Gripping this fungal peptidylprolyl isomerase is a problem of mixed chemistry. The site combines aromatic and aliphatic side chains with charged residues and exposed backbone, so an antibody must cover greasy surface without leaving polar groups buried and unpaired.

The target sequence is: MHFSTPLFLTLASVVSLAFAEVNIEVTKTVECTRKTQRGDTIEVHYRGTLAADGSEFDASYNRGKPLSFRVGQGMVIKGWDEGLLDMCVGEQRTLTIPPDFAYGDRGMPPVIPPKATLIFTTELMGIDGVKKDEL

The starting antibody Fv is: VH: QITLKESGPTLVKPTQTLTLTCTVSGFEVSEYILNWIRQPPGKALEWLGVIALNDAKLYNAAFMSRLTITKDNSKNQVVLTMNNMDPVDTATYYCARQDFPSMSVALPYWGQGTLVTVSS VL: DIQMTQSPSSLSASVGDRVTITCKASQDIKDYLAWYQQKPGKAPKLLIYDADNRHTGVPDRFSGSGYGTDFTFTISSLQPEDIATYFCQQELGEPWTFGQGTKLEIK

Backbone model:
């Protein structure tokens, strides 16, 4: 007695419950042993643009010096506090930051409109208190 | 250390133009959003306006016809100009800094303020 | 403009007391609200932003809560150095308006 069971291929919809998150693209890789961690004071060059139209709203390069701040401590937008961790000195990243990790529904007028996705190109210039020969 | 300090005249006659200067240290005015806020004696604070790092400006509509905010990056200064002063404009004037690129428009850094009296 | 109404206008409490101040917005502002402390003759000091986030270095006894139109600021155990006027500020949109303040005195 030979019964062929029909194979029902049910395409189960996988509902991925994912929150919007920062997209981190490493654009220049650097090998190192000392990477950025929460609480570090870091020196970062950056260029920020609005994803919607590509317009630039800020760039440290235009001032000839990097921005210095303590990462992971809420001194900057969430996308930076997350996207600039585990980073080697000299590494470059492009961060695509959705509104929930940037300035949200209200924006930061007159610079950032409501609900804006931001694109940052970043370069880690240094970690304060860490000499080059310790990297 | 981040500091902001307001300077300018403490007494102004009605109809005159007020000019106040905010001199900052510990940061560059070219990198942050700077605010002017005033507090009439015994009254609530009133937000006047901002100048952003890209020189874009935003003014409170109640004051915009007589208010100008400018900055001088080389001197690390922000300047408030308010025309046609009236006794109701008597207040302590503050400059304050937002944390950009922070998530909040709240003001963690304030100058000490300067009292401006408008009277004959 | 979004109006911010604080309650009470003044209050007097003892060291160790729990103190509660409320702020009501004239429209829905979500959680976009800050609280400031202002001591006599001084500039305001930021305590709370986005309704419930304590600013760096602010003692744990200060807290905030609320969403929409009704907001609460709490000092869990009043200290002598907490004598000040407390202000709310809406953070939703310009003009970023402030409450009229609540004077807090120690008995």
């Amino acid at each position: 007695m030979h019964f062929s069971t029909p194979l029902f291929l049910t395409l189960a919809s996988v509902v991925s419950l994912a929150f919007a998150e920062v997209n981190i693209e490493v654009t220049k890789t650097v090998e190192c042993t000392r990477k950025t961690q929460r609480g570090d004071t870091i020196e970062v060059h950056y260029r920020g643009t609005l994803a919607a139209d590509g317009s630039e709203f800020d760039a440290s390069y235009n001032r000839g010096k990097p921005l210095s701040f303590r990462v992971g401590q809420g001194m900057v937008i969430k996308g930076w506090d997350e996207g600039l961790l585990d980073m080697c000195v000299g590494e470059q990243r492009t961060l695509t930051i959705p509104p929930d990790f940037a300035y949200g529904d209200r924006g930061m007028p007159p610079v950032i409109p409501p609900k804006a996705t931001l694109i940052f190109t970043t370069e880690l210039m240094g970690i304060d208190g860490v000499k080059k020969d310790e990297l | 250390q981040i500091t902001l300090k307001e300077s300018g005249p403490t007494l102004v006659k009605p109809t005159q133009t007020l000019t106040l200067t905010c001199t900052v240290s510990g940061f560059e005015v070219s990198e942050y959003i700077l605010n002017w806020i005033r507090q009439p004696p015994g009254k609530a604070l009133e937000w006047l306006g901002v100048i952003a790092l890209n020189d874009a400006k935003l003014y409170n509509a109640a004051f915009m016809s007589r208010l100008t905010i400018t900055k001088d990056n080389s001197k690390n200064q922000v300047v408030l100009t308010m025309n046609n002063m009236d006794p109701v404009d008597t207040a302590t004037y503050y400059c304050a800094r937002q944390d950009f690129p922070s998530m909040s428009v709240a003001l963690p850094y304030w100058g000490q303020g300067t009292l401006v009296t408008v009277s004959s | 403009d979004i109006q911010m109404t604080q309650s009470p206008s003044s209050l007097s409490a003892s060291v160790g007391d729990r103190v509660t101040i409320t702020c009501k917005a004239s429209q829905d502002i979500k959680d976009y609200l800050a609280w400031y402390q202002q001591k006599p003759g001084k500039a305001p000091k930021l305590l709370i932003y986005d309704a419930d986030n304590r600013h760096t270095g602010v003692p744990d006894r200060f807290s905030g809560s609320g969403y929409g139109t009704d907001f609460t600021f709490t000092i869990s155990s009043l200290q002598p150095e907490d004598i000040a006027t407390y202000f709310c500020q809406q953070e939703l949109g310009e003009p970023w308006t402030f409450g009229q303040g609540t004077k807090l005195e120690i008995k």

All structures and effects on binding described here come from computation, not from experiment. Residues are numbered sequentially along each chain, and the antibody's carry the label VH or VL. Each design is built on and compared with the reference, the best design so far, which is initially the starting Fv.

## Design 1: VH N54T and L58F

With N54T and L58F together in CDR-H2, predicted affinity falls sharply. In the reference, VH Asn54 grazes target Phe57 and Val111, while VH Leu58 rests on target Pro109 and Pro110. The variant cannot be placed reliably, so its contacts are unknown, and neither mutation can be blamed alone.

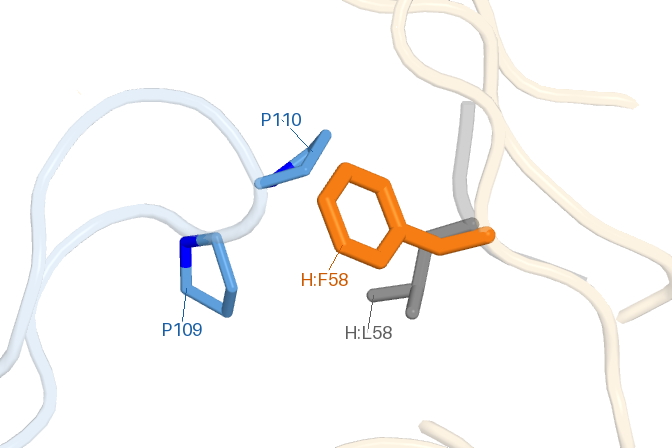
VH L58F, laid onto the reference pose, is shown by target Pro109 and Pro110, with the old side chain gray, the new one orange and target residues blue. Dashes in these pictures mark polar contacts in a single prediction; the text goes by what most predictions agree on, which may be fewer bonds.

## Design 2: VL E91G

E91G in CDR-L3 is predicted to be damaging. VL Glu91 forms a salt bridge with target Arg106, which glycine cannot supply. Losing that charge, or the bulk of the side chain, may be the cause, but there is no dependable model of the variant to check against.

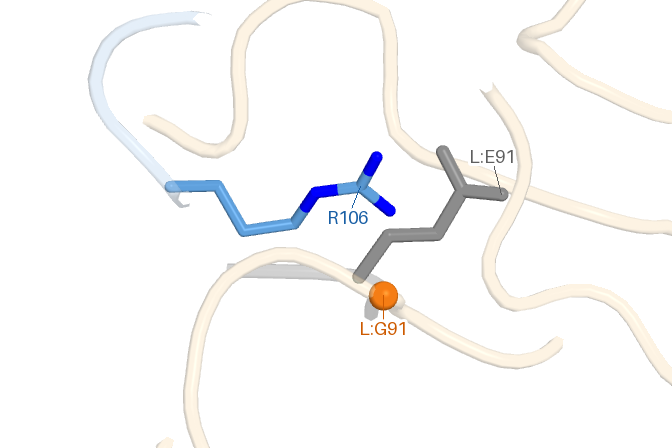
VL E91G is shown with target Arg106.

## Design 3: VH L58F and M103D

Pairing L58F with M103D makes the modelled interaction weaker. VH Met103, in CDR-H3, lies against target Ile77 and Lys78 and makes a backbone hydrogen bond to target Arg106. A short, charged aspartate may replace that packing poorly. However, the new pose is uncertain, and the change at VH 58, beside the target's two prolines, could also be responsible.

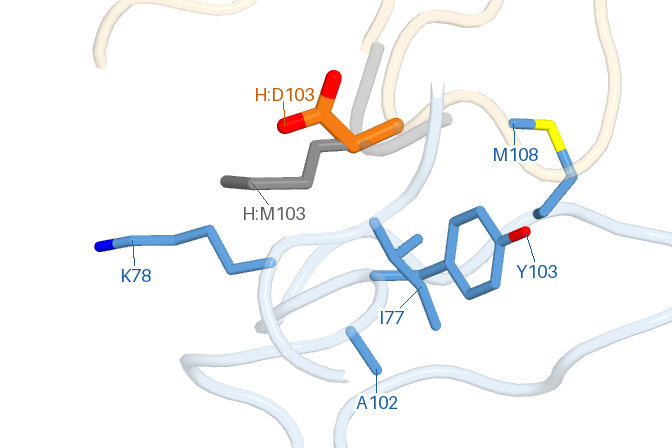
VH M103D is shown with target Ile77, Lys78, Ala102, Tyr103 and Met108.

## Design 4: VH Y32F

Y32F in CDR-H1 leaves predicted affinity about level. VH Tyr32 only brushes target Leu67, and phenylalanine finds no lasting contact. Although VH Pro101 loses its packing against target Val76, the hydroxyl seems to matter little. The reference stays.

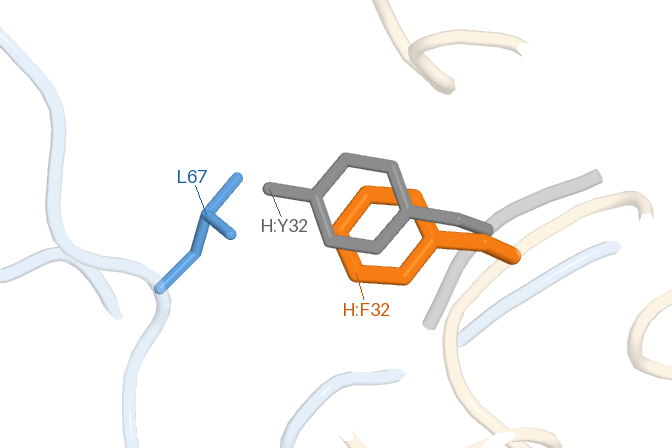
VH Y32F is shown with target Leu67.

## Design 5: VH A52D

A52D is predicted to be tolerated, with no gain, and is not kept. VH Ala52 sits against target Pro110. Aspartate retains that contact, reaches target Val111 and accepts a hydrogen bond from its backbone. Meanwhile the backbone hydrogen bond between VH Pro101 and target Ile77 disappears, so the changes may cancel.

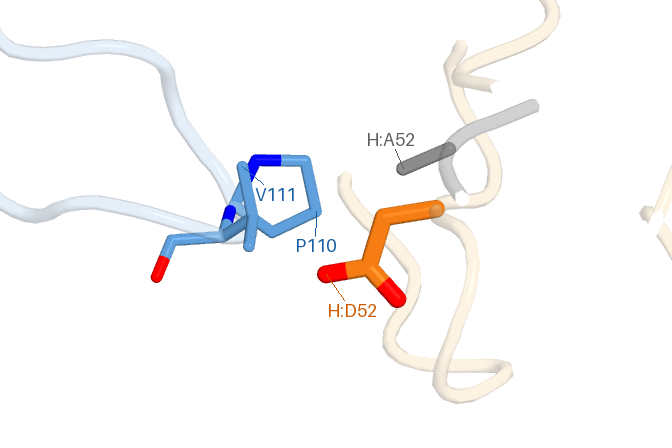
VH A52D is shown with target Pro110 and Val111.

## Design 6: VH S102N

After S102N, the modelled interaction is about as strong as before. VH Ser102 merely skims the target, whereas asparagine hydrogen-bonds to the backbone of target Gly74 and Met75 and leans on Met75 and Val76. Again VH Pro101 loses its bond to target Ile77. New hydrogen bonds also displace bonds to water, which may limit their worth. The starting Fv remains the reference.

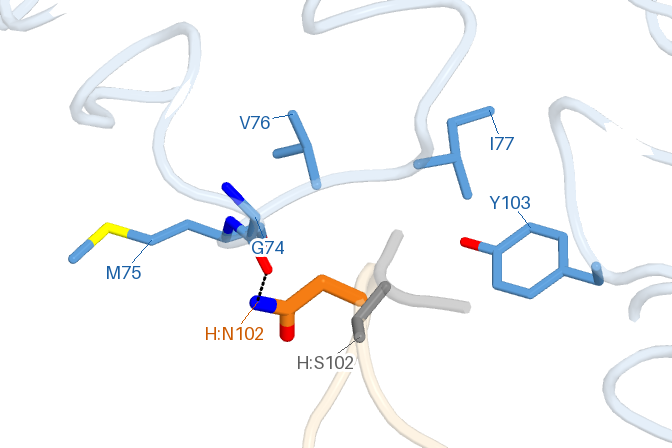
VH S102N is shown with target Gly74, Met75, Val76, Ile77 and Tyr103.

## Design 7: VL D50N

Predicted affinity hardly moves with D50N in CDR-L2. The salt bridge from VL Asp50 to target Arg106 goes, and asparagine has no steady partner. Contacts shift elsewhere: VH Phe100 gains target Ile112, for instance, while VH Pro101 trades target Val76 and Ile77 for Leu67. The bridge appears dispensable in this setting, but the mutation is not carried forward.

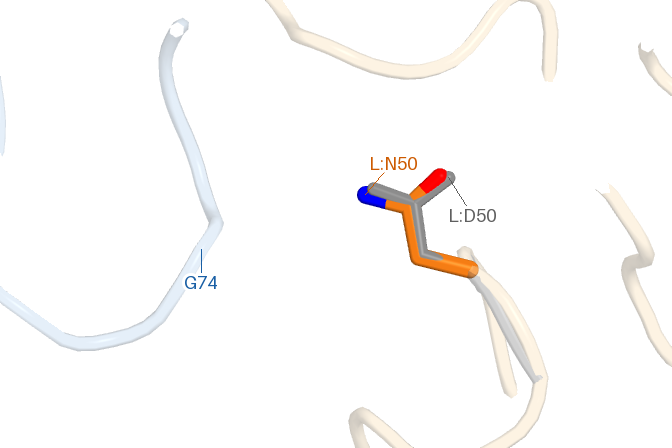
VL D50N is shown with target Gly74, with the old binder laid onto the new pose.

## Design 8: VH S102P and S104P

With S102P and S104P in CDR-H3, the modelled interaction gets much stronger. Both serines make only glancing contacts. VH Pro102 now nestles among target Tyr46, Leu67, Val76, Ile77, Trp80 and Phe120, and its backbone hydrogen-bonds to the backbone of target Ile77 and to target Tyr103. VH Pro104 meets target Met75, and VH Pro101 gains packing against target Phe57, Tyr103 and Met108, though CDR-H1 and CDR-H2 give up some contacts.

Proline offers a compact nonpolar ring and restricts the backbone, so the pair plausibly both fills a hydrophobic pocket and stiffens the loop. This design cannot divide the credit between them. It becomes the reference.

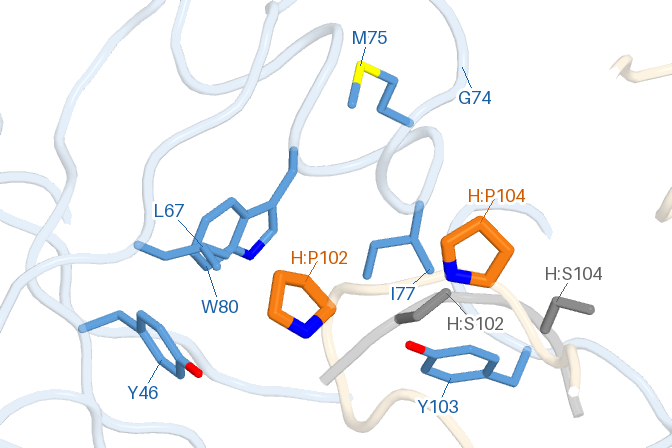
VH S102P and S104P are shown with target Tyr46, Leu67, Met75, Ile77, Trp80 and Tyr103, with the old binder laid onto the new pose.

## Design 9: VH P101M

P101M is predicted to be severely damaging. Methionine keeps the backbone hydrogen bond to target Tyr46 and the packing against target Phe57, Met108 and Ile112, but exchanges target Tyr103 for Asp58 and Val111. These contacts alone hardly explain so large a loss. One inference is that the VH Pro101 ring holds the loop in a shape that flexible methionine cannot maintain.

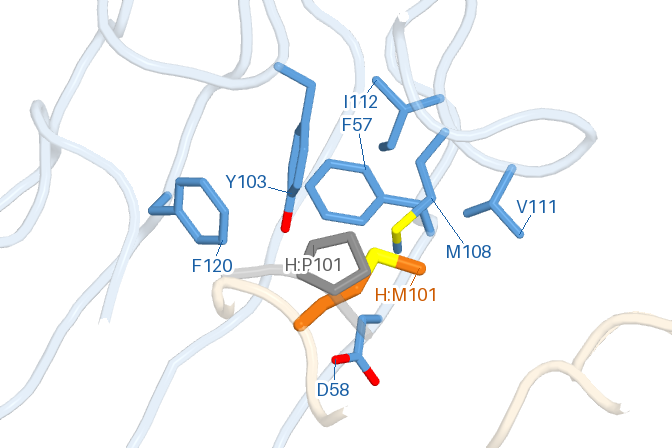
VH P101M is shown with target Phe57, Asp58, Tyr103, Met108, Val111 and Ile112.

## Design 10: VH P102M

Predicted affinity falls with P102M. Methionine touches target Met75 and Val76, giving up the aromatic contacts and backbone hydrogen bonds of VH Pro102. Neighbouring VH Pro101 also loses much of its packing. Being hydrophobic is apparently not enough here, and shape probably matters too.

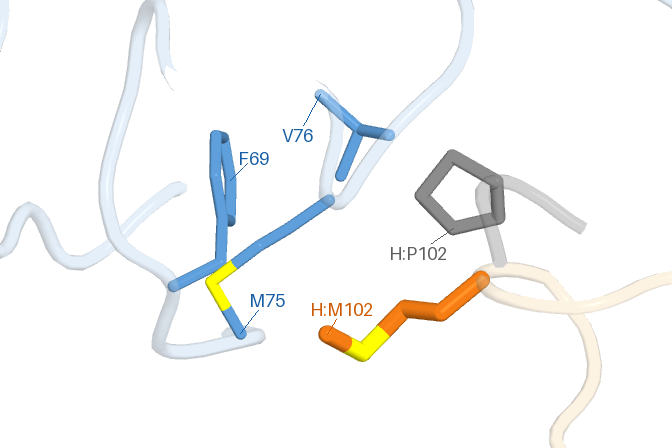
VH P102M is shown with target Phe69, Met75 and Val76, with the old binder laid onto the new pose.

## Design 11: VL D50Y

D50Y makes the modelled interaction far weaker. Tyrosine gives up the salt bridge to target Arg106 and only just reaches target Tyr103. VL Glu91 loses its own bridge to that arginine too, making a backbone hydrogen bond instead. Since asparagine at VL 50 is tolerated, albeit in the starting Fv, the likelier problem is a bulky ring that upsets both bridges at once.

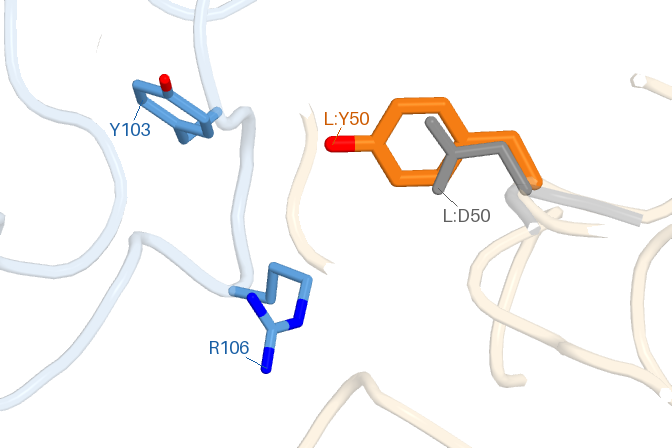
VL D50Y is shown with target Tyr103 and Arg106.

## Design 12: VH M103W and VL E91W

Together, VH M103W and VL E91W are predicted to be tolerated. In the current reference, VH Met103 lies against target Leu67, and tryptophan extends this to target Phe69, Met75 and Val76. On the other side of the balance, VL Trp91 keeps only a faint contact with target Arg106 in place of a salt bridge, and VH Pro102 loses target Tyr46 and Phe120. Gains may be masking losses, and neither mutation is kept.

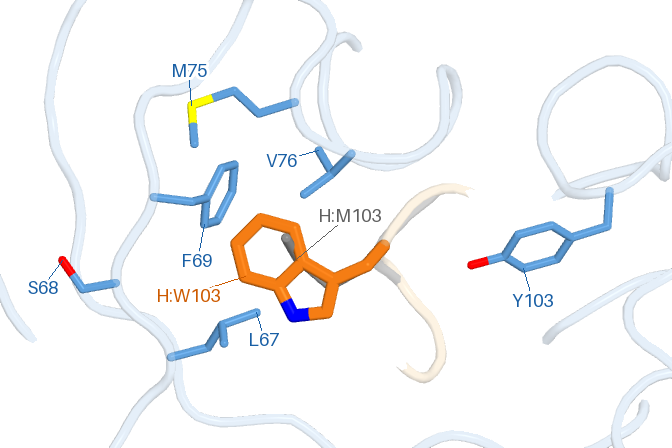
VH M103W is shown with target Leu67, Ser68, Phe69, Met75, Val76 and Tyr103.

## Design 13: VH M103L

Predicted affinity rises with M103L. Like methionine, leucine rests on target Leu67 and makes a backbone hydrogen bond to target Tyr103, so the contacts do not account for the gain. Leucine has fewer rotatable bonds and may give up less freedom on binding. This design is the new reference.

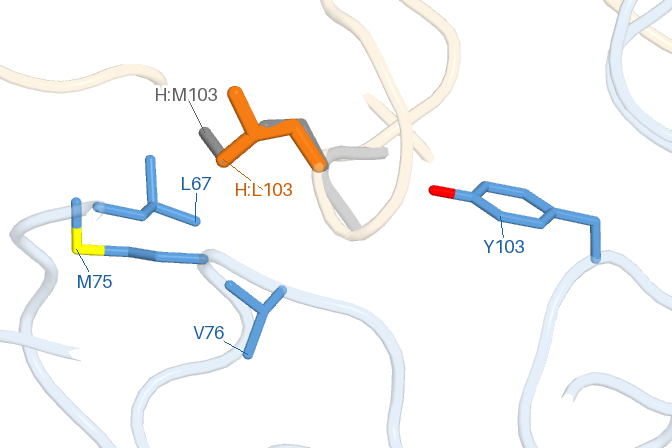
VH M103L is shown with target Leu67, Met75, Val76 and Tyr103.

## Design 14: VH L53Y

L53Y in CDR-H2 is predicted to be advantageous. In the reference, VH Leu53 scarcely reaches target Phe57. Tyrosine hydrogen-bonds to that residue's backbone and lies against target Asp58 and Val111, and a ring tipped with a hydroxyl seems well suited to this partly polar patch. VH Gln98 and VL Tyr32 also gain hydrogen bonds to the target backbone, at Pro109 and Asp105 respectively, while CDR-H1 loses some packing. The mutation joins the reference.

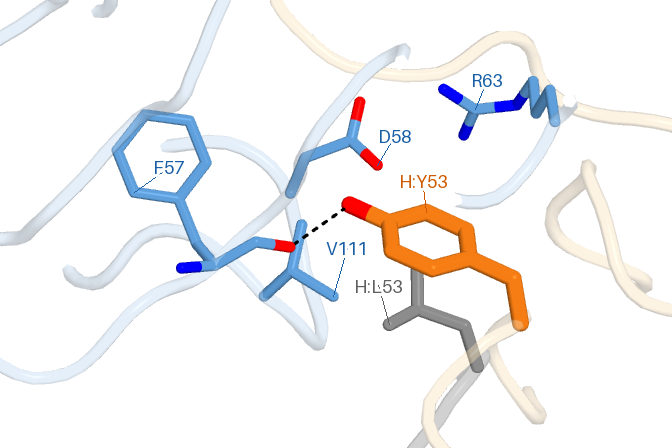
VH L53Y is shown with target Phe57, Asp58, Arg63 and Val111.

## Design 15: VH P102S

When P102S restores the original serine, the modelled interaction gets weaker. Serine has only passing contact with target Leu67, Met75 and Val76, and the proline's pocket packing and backbone hydrogen bonds are gone. Because VH Pro104 is still present, this comparison isolates a contribution from VH Pro102, which is retained.

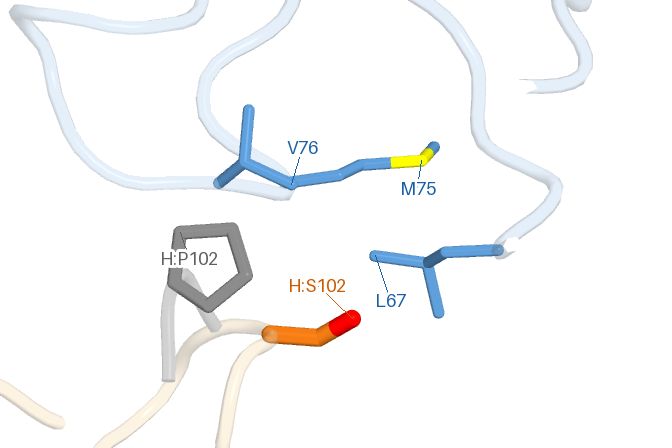
VH P102S is shown with target Leu67, Met75 and Val76, with the old binder laid onto the new pose.

## Design 16: VH L58Y

L58Y leaves predicted affinity essentially unchanged and is not adopted. VH Leu58 sits against target Pro110, which tyrosine touches only lightly. An aromatic ring is thus acceptable in this background, a further reason for caution in blaming L58F for designs 1 and 3.

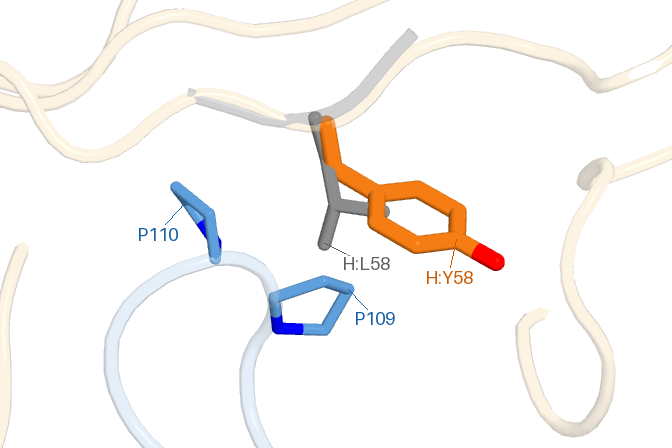
VH L58Y is shown with target Pro109 and Pro110.

## What this target wants

Design 14 is the best of the series. It carries VH L53Y, S102P, M103L and S104P, its interface is modelled with confidence, and its predicted affinity is far above that of the starting Fv.

Its sequence is: VH: QITLKESGPTLVKPTQTLTLTCTVSGFEVSEYILNWIRQPPGKALEWLGVIAYNDAKLYNAAFMSRLTITKDNSKNQVVLTMNNMDPVDTATYYCARQDFPPLPVALPYWGQGTLVTVSS VL: DIQMTQSPSSLSASVGDRVTITCKASQDIKDYLAWYQQKPGKAPKLLIYDADNRHTGVPDRFSGSGYGTDFTFTISSLQPEDIATYFCQQELGEPWTFGQGTKLEIK

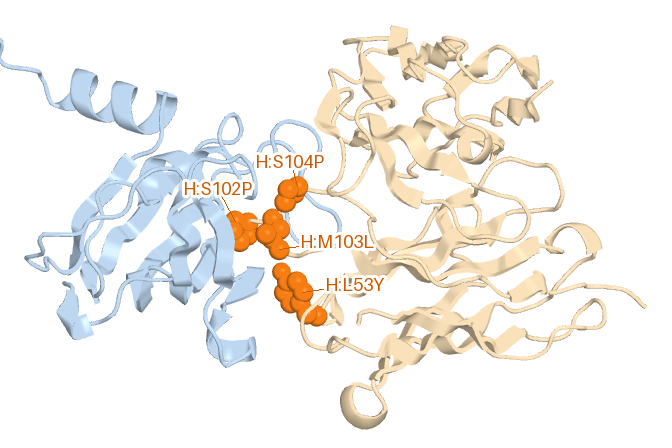
The whole final complex is shown with the target pale blue, the binder pale orange and the side chains that differ from the start as orange spheres.

The predictions favor a compact, proline-rich CDR-H3 at the heart of the interface. VH Pro102 fills the pocket lined by target Tyr46, Trp80 and Phe120, while VH Pro101 covers target Phe57, Tyr103 and Met108. Leucine is the best residue tried at VH 103. VH Pro104 lies against target Met75, although its separate value is untested.

Around this core, the models favor tyrosine at VH 53, where it can both pack and hydrogen-bond to the target backbone. They also retain nonpolar contact with target Pro109 and Pro110, and the acidic pair VL Asp50 and Glu91 around target Arg106, though not every loss of a salt bridge is penalized.

The predictions argue against methionine at VH 101 or 102, serine at VH 102, tyrosine at VL 50 and glycine at VL 91, as well as VH L58F combined with N54T or M103D. Added contacts elsewhere bring no predicted gain in the designs where the CDR-H3 prolines lose part of their hold on the pocket.